# Replacing residues in a minibinder for a Bradyrhizobium DUF6894 protein

The starting design is a 65-residue minibinder that lays its first strand alongside a strand of its target, a DUF6894 domain-containing protein from Bradyrhizobium.

Target sequence, possibly a single domain: MPRYYFDLKDGNGTTPDEEGLDLRDLDAAQDEAARSLGGMAHDAVATLSGSGAEQMEIEVRDDAGPVMTVRFSFAISRNKVS

Starting design: LRLTYRFRFELTPANGPPAKVVERTYVVEDGRSLSEGEAHRFRVESHDRVLAEFLAEAARIARPN

The predicted pose of the binder on its target:
């Protein structure tokens, strides 16, 4: 099974994945990247105390190089009525 | 209390332009006068629900149908 690496990129910089995961194919790597990014998105949104915006991404690599990038961004604003 | 969310999910193959893009705007509103504690709970519950809905939608669209 190919080994895929999931590098995190956000406002703090890049965190390389040195361990990787053995996954069946690229579709499985896409699923894992989306799941991991979703968890990070949930944490970022959950810790937001007011209006805010953030961007984050995961770059997926295999032994031959980059294969895809998955990005998530959000903007949350609030208005009070009266 | 009115909350507006704009979420964007993007999948880009290494060899091409963005292949899958999902962008959604959500508005969640409660017209009552809420205390500080009530407003906090409303935000937490709204954030969780809206994000979960968006991520499920993005995952579905990102895969072949």
């Amino acid at each position: 099974m190919p080994r895929y690496y999931f590098d995190l990129k956000d406002g703090n910089g890049t965190t390389p994945d040195e361990e990787g995961l053995d996954l069946r194919d690229l579709d499985a790597a896409q699923d894992e990247a989306a799941r991991s990014l979703g968890g990070m998105a949930h944490d970022a949104v959950a810790t937001l105390s007011g209006s805010g915006a953030e961007q984050m991404e995961i770059e997926v690599r295999d032994d031959a190089g980059p294969v895809m990038t998955v990005r998530f961004s959000f903007a949350i604003s609030r208005n009070k009525v009266s | 209390l009115r909350l507006t969310y704009r979420f964007r999910f993007e999948l880009t193959p290494a060899n091409g332009p963005p292949a899958k893009v999902v962008e959604r705007t959500y508005v969640v509103e409660d017209g009552r006068s809420l205390s500080e504690g009530e407003a906090h709970r409303f935000r937490v519950e709204s954030h969780d629900r809206v994000l979960a809905e968006f991520l499920a939608e993005a995952a579905r669209i990102a895969r072949p149908n």

Backbone hydrogen bonds join that strand to the target from Val67 to Asn79. The binder's helix rests against a target helix around Ala41 and Val45, and against target Phe72 and Ile76.

All structures and binding changes here are computer predictions, with nothing measured at the bench. Each variant makes one replacement in the reference, the best binder so far.

## Tyrosine in place of Arg43

What does an uncharged ring do at this spot on the binder's helix?

Prediction: Binding is essentially unchanged in silico. Arginine sits near the like charge of target Arg78. Tyrosine removes that possible repulsion, but only grazes target Val45, Leu48, Ile76 and Arg78.

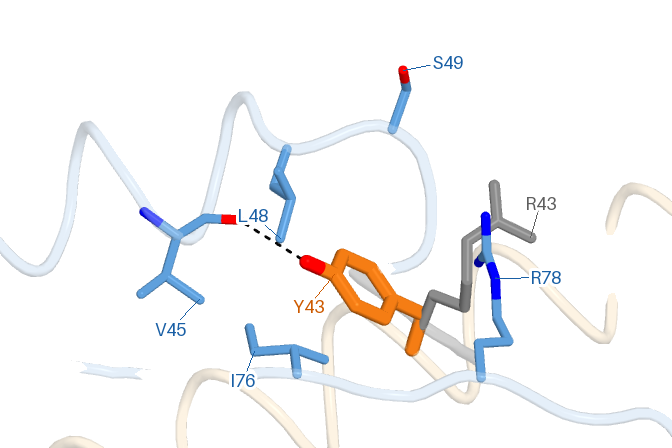
Tyrosine (orange) in place of binder Arg43 (gray), with target residues including Val45, Ile76 and Arg78 in blue. These views use one predicted model apiece and draw its polar contacts as dashes; the discussion ignores those that don't recur across predictions.

## Leucine in place of Phe9

How does a smaller hydrophobic side chain fare in the pairing strand?

Prediction: The variant matches the reference in silico. Phenylalanine lies against target Val70, whereas leucine meets target Phe72. Binder Leu11 picks up Val70, while binder Leu51 and Ala14 lose contact with target Phe72 and Pro66, respectively. The packing seems mostly redistributed.

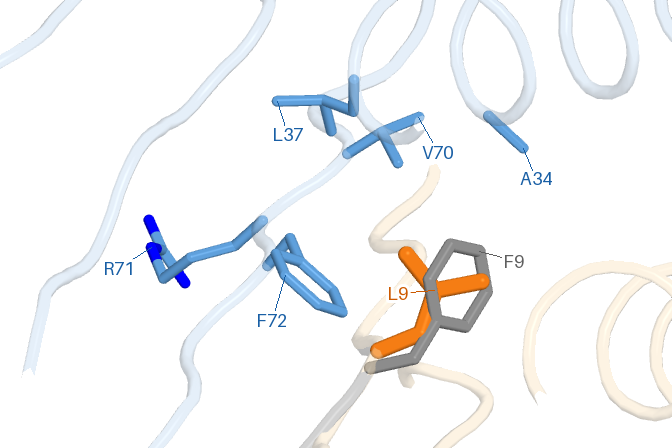
Leucine in place of binder Phe9, with target Val70 and Phe72.

## Isoleucine in place of Leu3

Does side-chain branching matter near the strand's start?

Prediction: No appreciable change in binding is expected. Leucine rests against target Arg78, while isoleucine only brushes target Ile76 and Ser77. Binder Leu11 also loses touch with target Met68, at no evident cost.

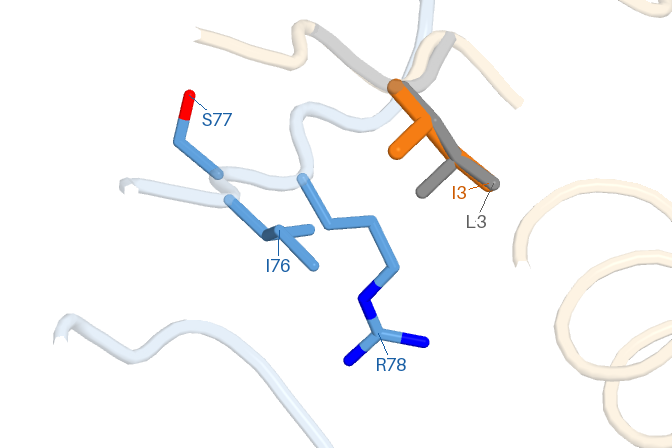
Isoleucine in place of binder Leu3, with target Ile76, Ser77 and Arg78.

## Leucine in place of Arg43

What if this charged helix residue becomes aliphatic?

Prediction: Modelled binding stays level. Leucine trades the charge near target Arg78 for a hydrophobic contact with target Ile76, and binder His40 gains a hydrogen bond to the backbone of target Ala46. Since neither tyrosine nor leucine helps, the repulsion is probably minor.

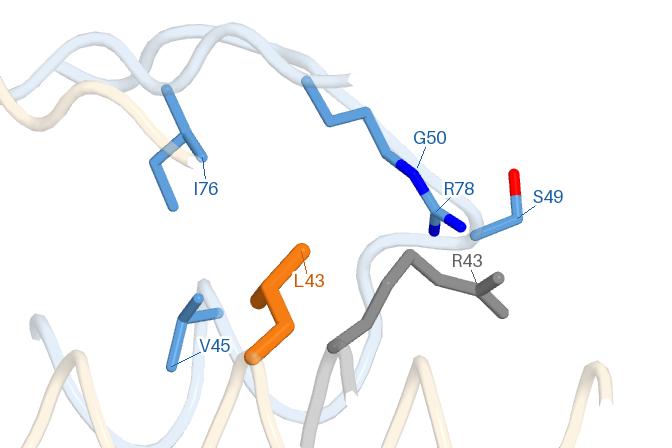
Leucine in place of binder Arg43, with target Val45, Ile76 and Arg78.

## Histidine in place of Thr4

How does the strand take a larger polar residue?

Prediction: It performs about as well as the reference in silico. Both residues form a backbone hydrogen bond with target Ser77, which requires no particular side chain. Binder Leu11 adds contact with target Val70.

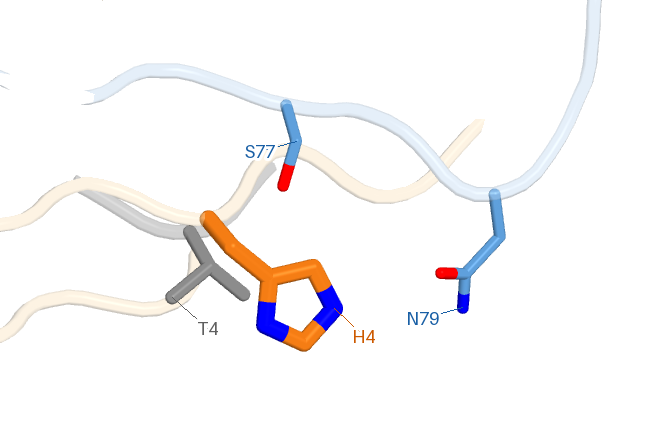
Histidine in place of binder Thr4, with target Ser77 and Asn79.

## Phenylalanine in place of Ala62

What does bulk do in the binder's tail?

Prediction: Computed binding holds steady. Alanine's backbone hydrogen bond to target Gln30 gives way to a glancing touch, and binder Arg63 loses its salt bridge with target Asp31. Binder Phe9 gains contact with target Ala34, Leu37 and Phe72, perhaps compensating.

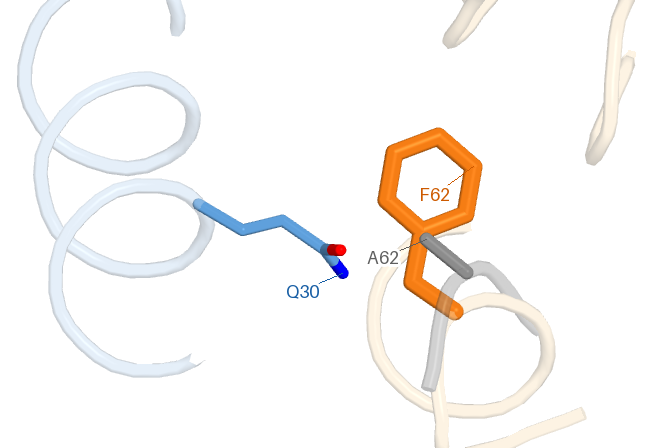
Phenylalanine in place of binder Ala62, with target Gln30.

## Threonine in place of Asp30

Does removing a charge from the binder's second strand matter?

Prediction: Binding is expected to stay much the same. Neither residue makes a lasting contact with the target.

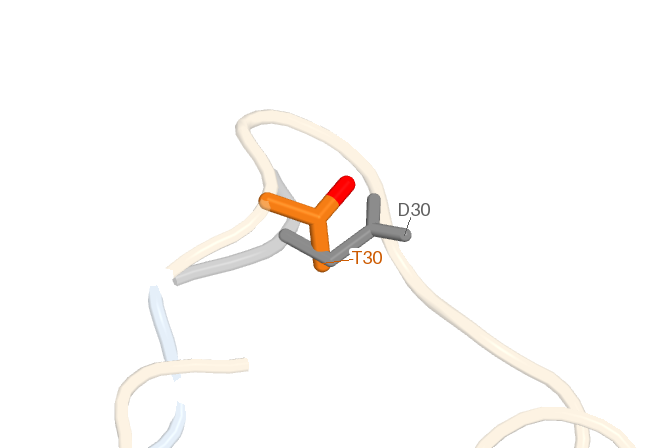
Threonine in place of binder Asp30, with no target residue near enough to show.

## Leucine in place of Arg2

What happens when the strand's tip loses a positive charge?

Prediction: The variant ties with the reference in silico. Leucine keeps arginine's backbone hydrogen bond with target Asn79, suggesting that the main chain does the work here. Binder Leu11 gains contact with target Val70.

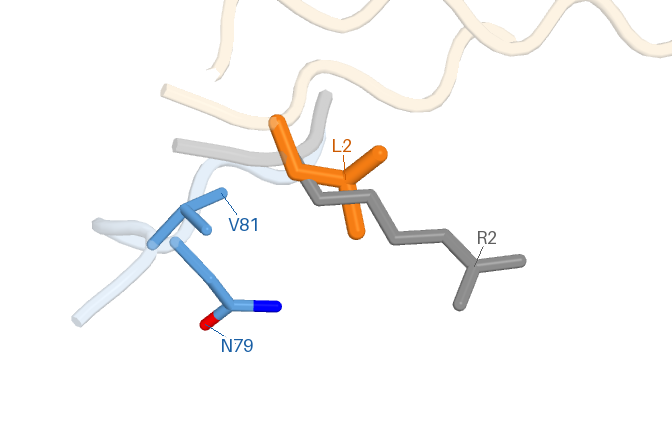
Leucine in place of binder Arg2, with target Asn79 and Val81.

## Tyrosine in place of Phe9

What does adding a hydroxyl to this ring do?

Prediction: The replacement is predicted to strengthen binding, and this variant succeeds the starting design as the reference. The ring stays against target Val70, and tyrosine adds a hydrogen bond to target Gln30. Neither phenylalanine nor leucine has a side chain able to do that, which plausibly explains the gain.

Other new contacts may contribute. Binder Glu10 settles against target Arg71, binder Leu55 meets target Phe72, and binder Arg63 hydrogen-bonds to the backbone of target Asp27.

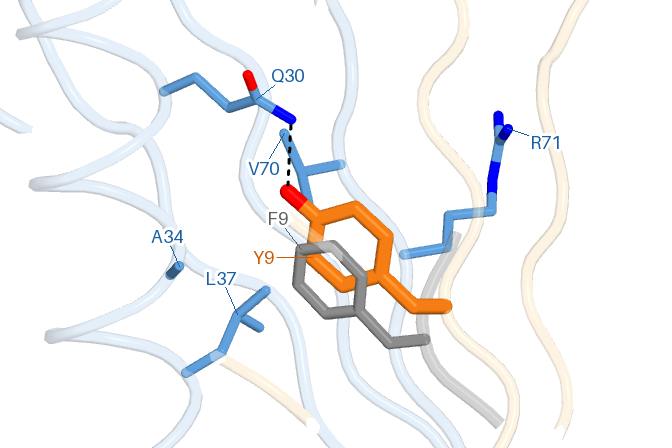
Tyrosine in place of binder Phe9, with target Gln30, Ala34 and Val70.

## Tyrosine in place of His47

How does a larger ring fare where the helices meet?

Prediction: Modelled binding is about equal to that of the new reference. There, histidine touches target Ala41 and Val45. Tyrosine keeps these contacts, reaches target Ile76 and hydrogen-bonds to the backbone of target Ala41, showing that extra contacts need not bring a benefit.

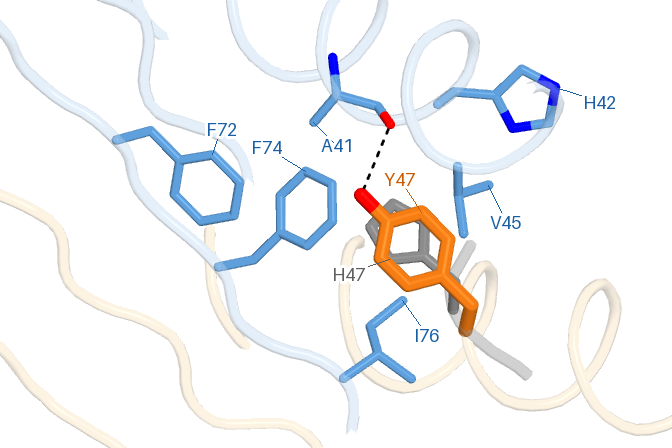
Tyrosine in place of binder His47, with target Ala41, Val45 and Ile76.

## Phenylalanine in place of His47

How does a nonpolar ring fare in the same place?

Prediction: This variant outperforms the reference in silico by a wide margin and takes its place, carrying Tyr9 along. Phenylalanine retains histidine's contacts with target Ala41 and Val45 and adds target Phe74 and Ile76, bridging the target's helix and strand.

All those side chains are hydrophobic. Histidine and tyrosine bring polar groups that can be costly to bury, and neither settles against target Phe74. A wholly nonpolar ring therefore seems to fit this patch better.

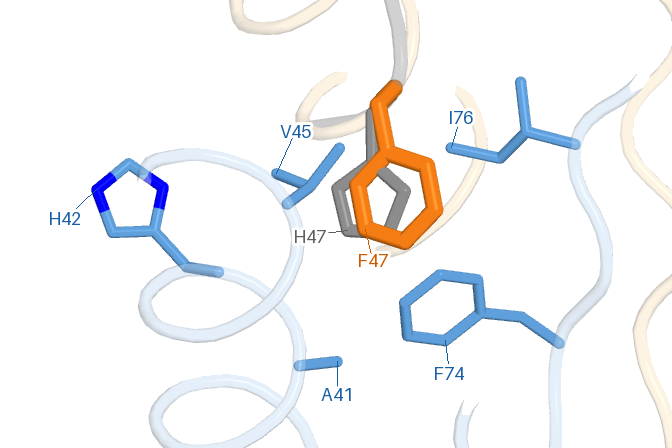
Phenylalanine in place of binder His47, with target Ala41, Val45, Phe74 and Ile76.

## Isoleucine in place of Val44

What does one more carbon do a helical turn away?

Prediction: No real shift in binding is computed. Valine skims target His42, Val45 and Ala46. Isoleucine sits more firmly against Val45, but binder His40 loses contact with target Ala46, possibly an even trade.

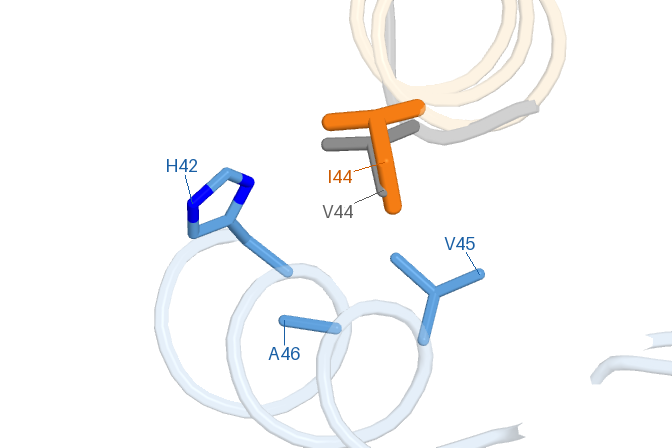
Isoleucine in place of binder Val44, with target His42, Val45 and Ala46.

## Valine in place of Ala59

Does size matter toward the end of the binder's helix?

Prediction: The variant keeps pace with the reference in silico. Alanine hardly reaches target Gln30, Asp31 and Ala34, while valine presses against Gln30. Meanwhile, binder Leu51 and Leu55 lose their respective contacts with target Ala41 and Phe72.

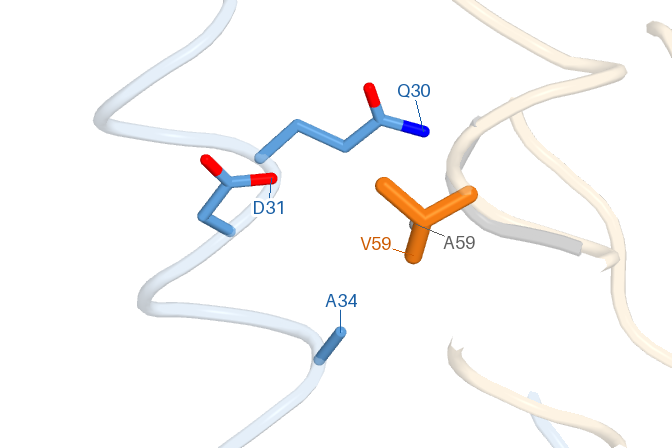
Valine in place of binder Ala59, with target Gln30, Asp31 and Ala34.

## Aspartate in place of Ala14

What does a negative charge do in the loop after the pairing strand?

Prediction: It leaves predicted binding about where it was. Like alanine, aspartate nestles against target Pro66 and Val67 and shares a backbone hydrogen bond with Val67.

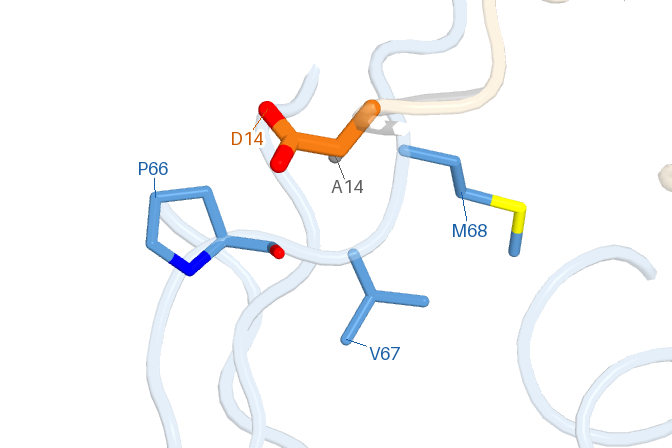
Aspartate in place of binder Ala14, with target Pro66, Val67 and Met68.

## Phenylalanine in place of Leu3

How does an aromatic ring fare near the strand's start?

Prediction: The replacement is predicted to impair binding, so leucine stays. Both side chains lie against target Arg78, but with phenylalanine, binder Thr4 loses a hydrogen bond to target Asn79 that appeared alongside binder Phe47. Isoleucine was tolerated in the starting design, so the ring's bulk may unsettle this end of the pairing.

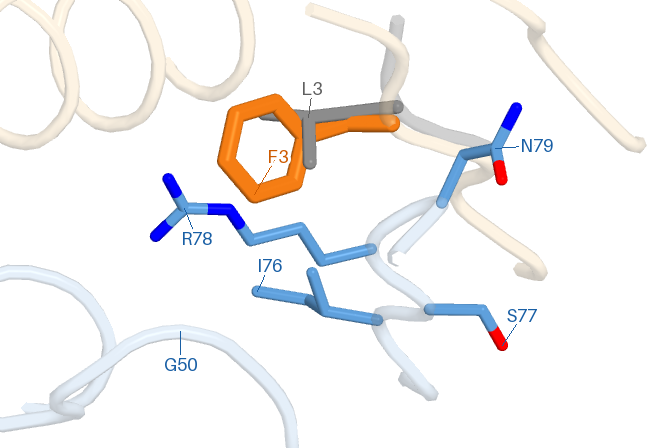
Phenylalanine in place of binder Leu3, with target Ile76, Arg78 and Asn79.

## Isoleucine in place of Pro13

What follows from replacing the rigid proline at the strand's other end?

Prediction: Binding is predicted to be largely unaffected. Proline lightly touches target Val67 and Met68, and isoleucine makes fuller contact with Met68. Binder Arg63 gains a salt bridge with target Asp27, but binder Pro64 trades target Met68 for Asp27, and binder Ala14 loses target Pro66. These shifts may cancel.

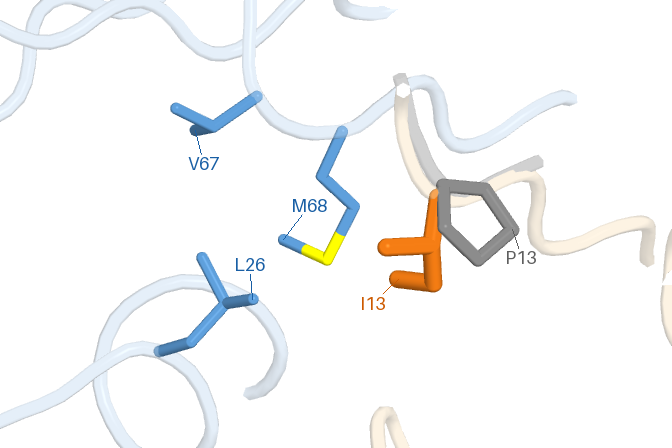
Isoleucine in place of binder Pro13, with target Leu26, Val67 and Met68.

## Alanine in place of Glu10

What happens when this acidic side chain is trimmed to a methyl group?

Prediction: The variant is on a par with the reference in silico. The salt bridge and packing with target Arg71 disappear, as does binder Leu11's contact with target Gln30. The backbone hydrogen bond with Arg71 survives, and the salt bridge appears dispensable.

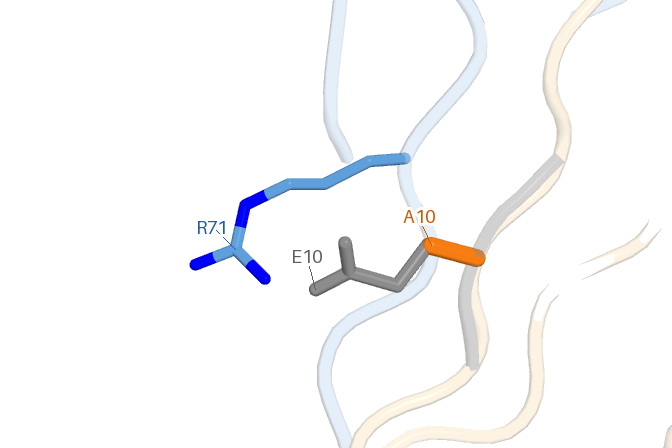
Alanine in place of binder Glu10, with target Arg71.

## Tyrosine in place of Phe9 with phenylalanine in place of His47

The best design overall carries just these two replacements. It far outperforms the starting design in silico, and its interface is predicted with confidence.

Final design: LRLTYRFRYELTPANGPPAKVVERTYVVEDGRSLSEGEAHRFRVESFDRVLAEFLAEAARIARPN

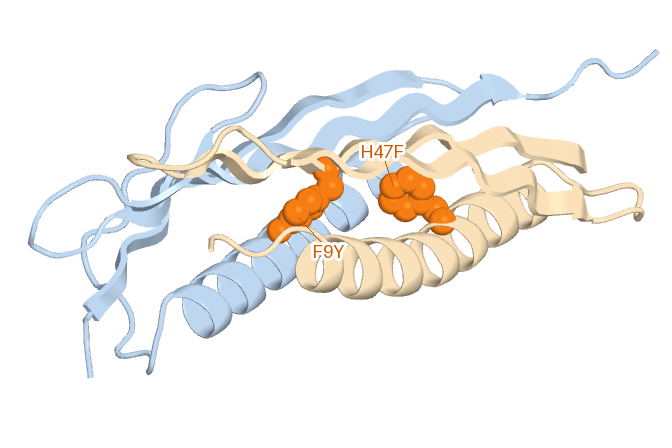
The final complex, with the target pale blue, the binder pale orange, and binder Tyr9 and Phe47 as orange spheres.

## What this target wants from a binder

The predictions favor a strand paired with the target through the backbones of binder residues 2, 4, 6, 8, 10 and 12, continuing into loop residue 14. The replacements tried at 2, 4, 10 and 14 make little difference, so side-chain choice there looks fairly free. Binder Phe7, Leu51, Phe54 and Leu55 provide hydrophobic cover for target Phe72, though no variant tests them directly.

The clearest preferences are at binder positions 47 and 9. At 47, the predictions favor a nonpolar aromatic ring spanning target Ala41, Val45, Phe74 and Ile76. At 9, they favor tyrosine, which can both rest on target Val70 and hydrogen-bond to target Gln30.

Little is predicted to come from removing the charge at binder position 43 or adding hydrophobic bulk at 13, 44, 59 or 62. The choices to avoid, by these predictions, are a ring with polar groups at 47 and a bulky phenylalanine at 3.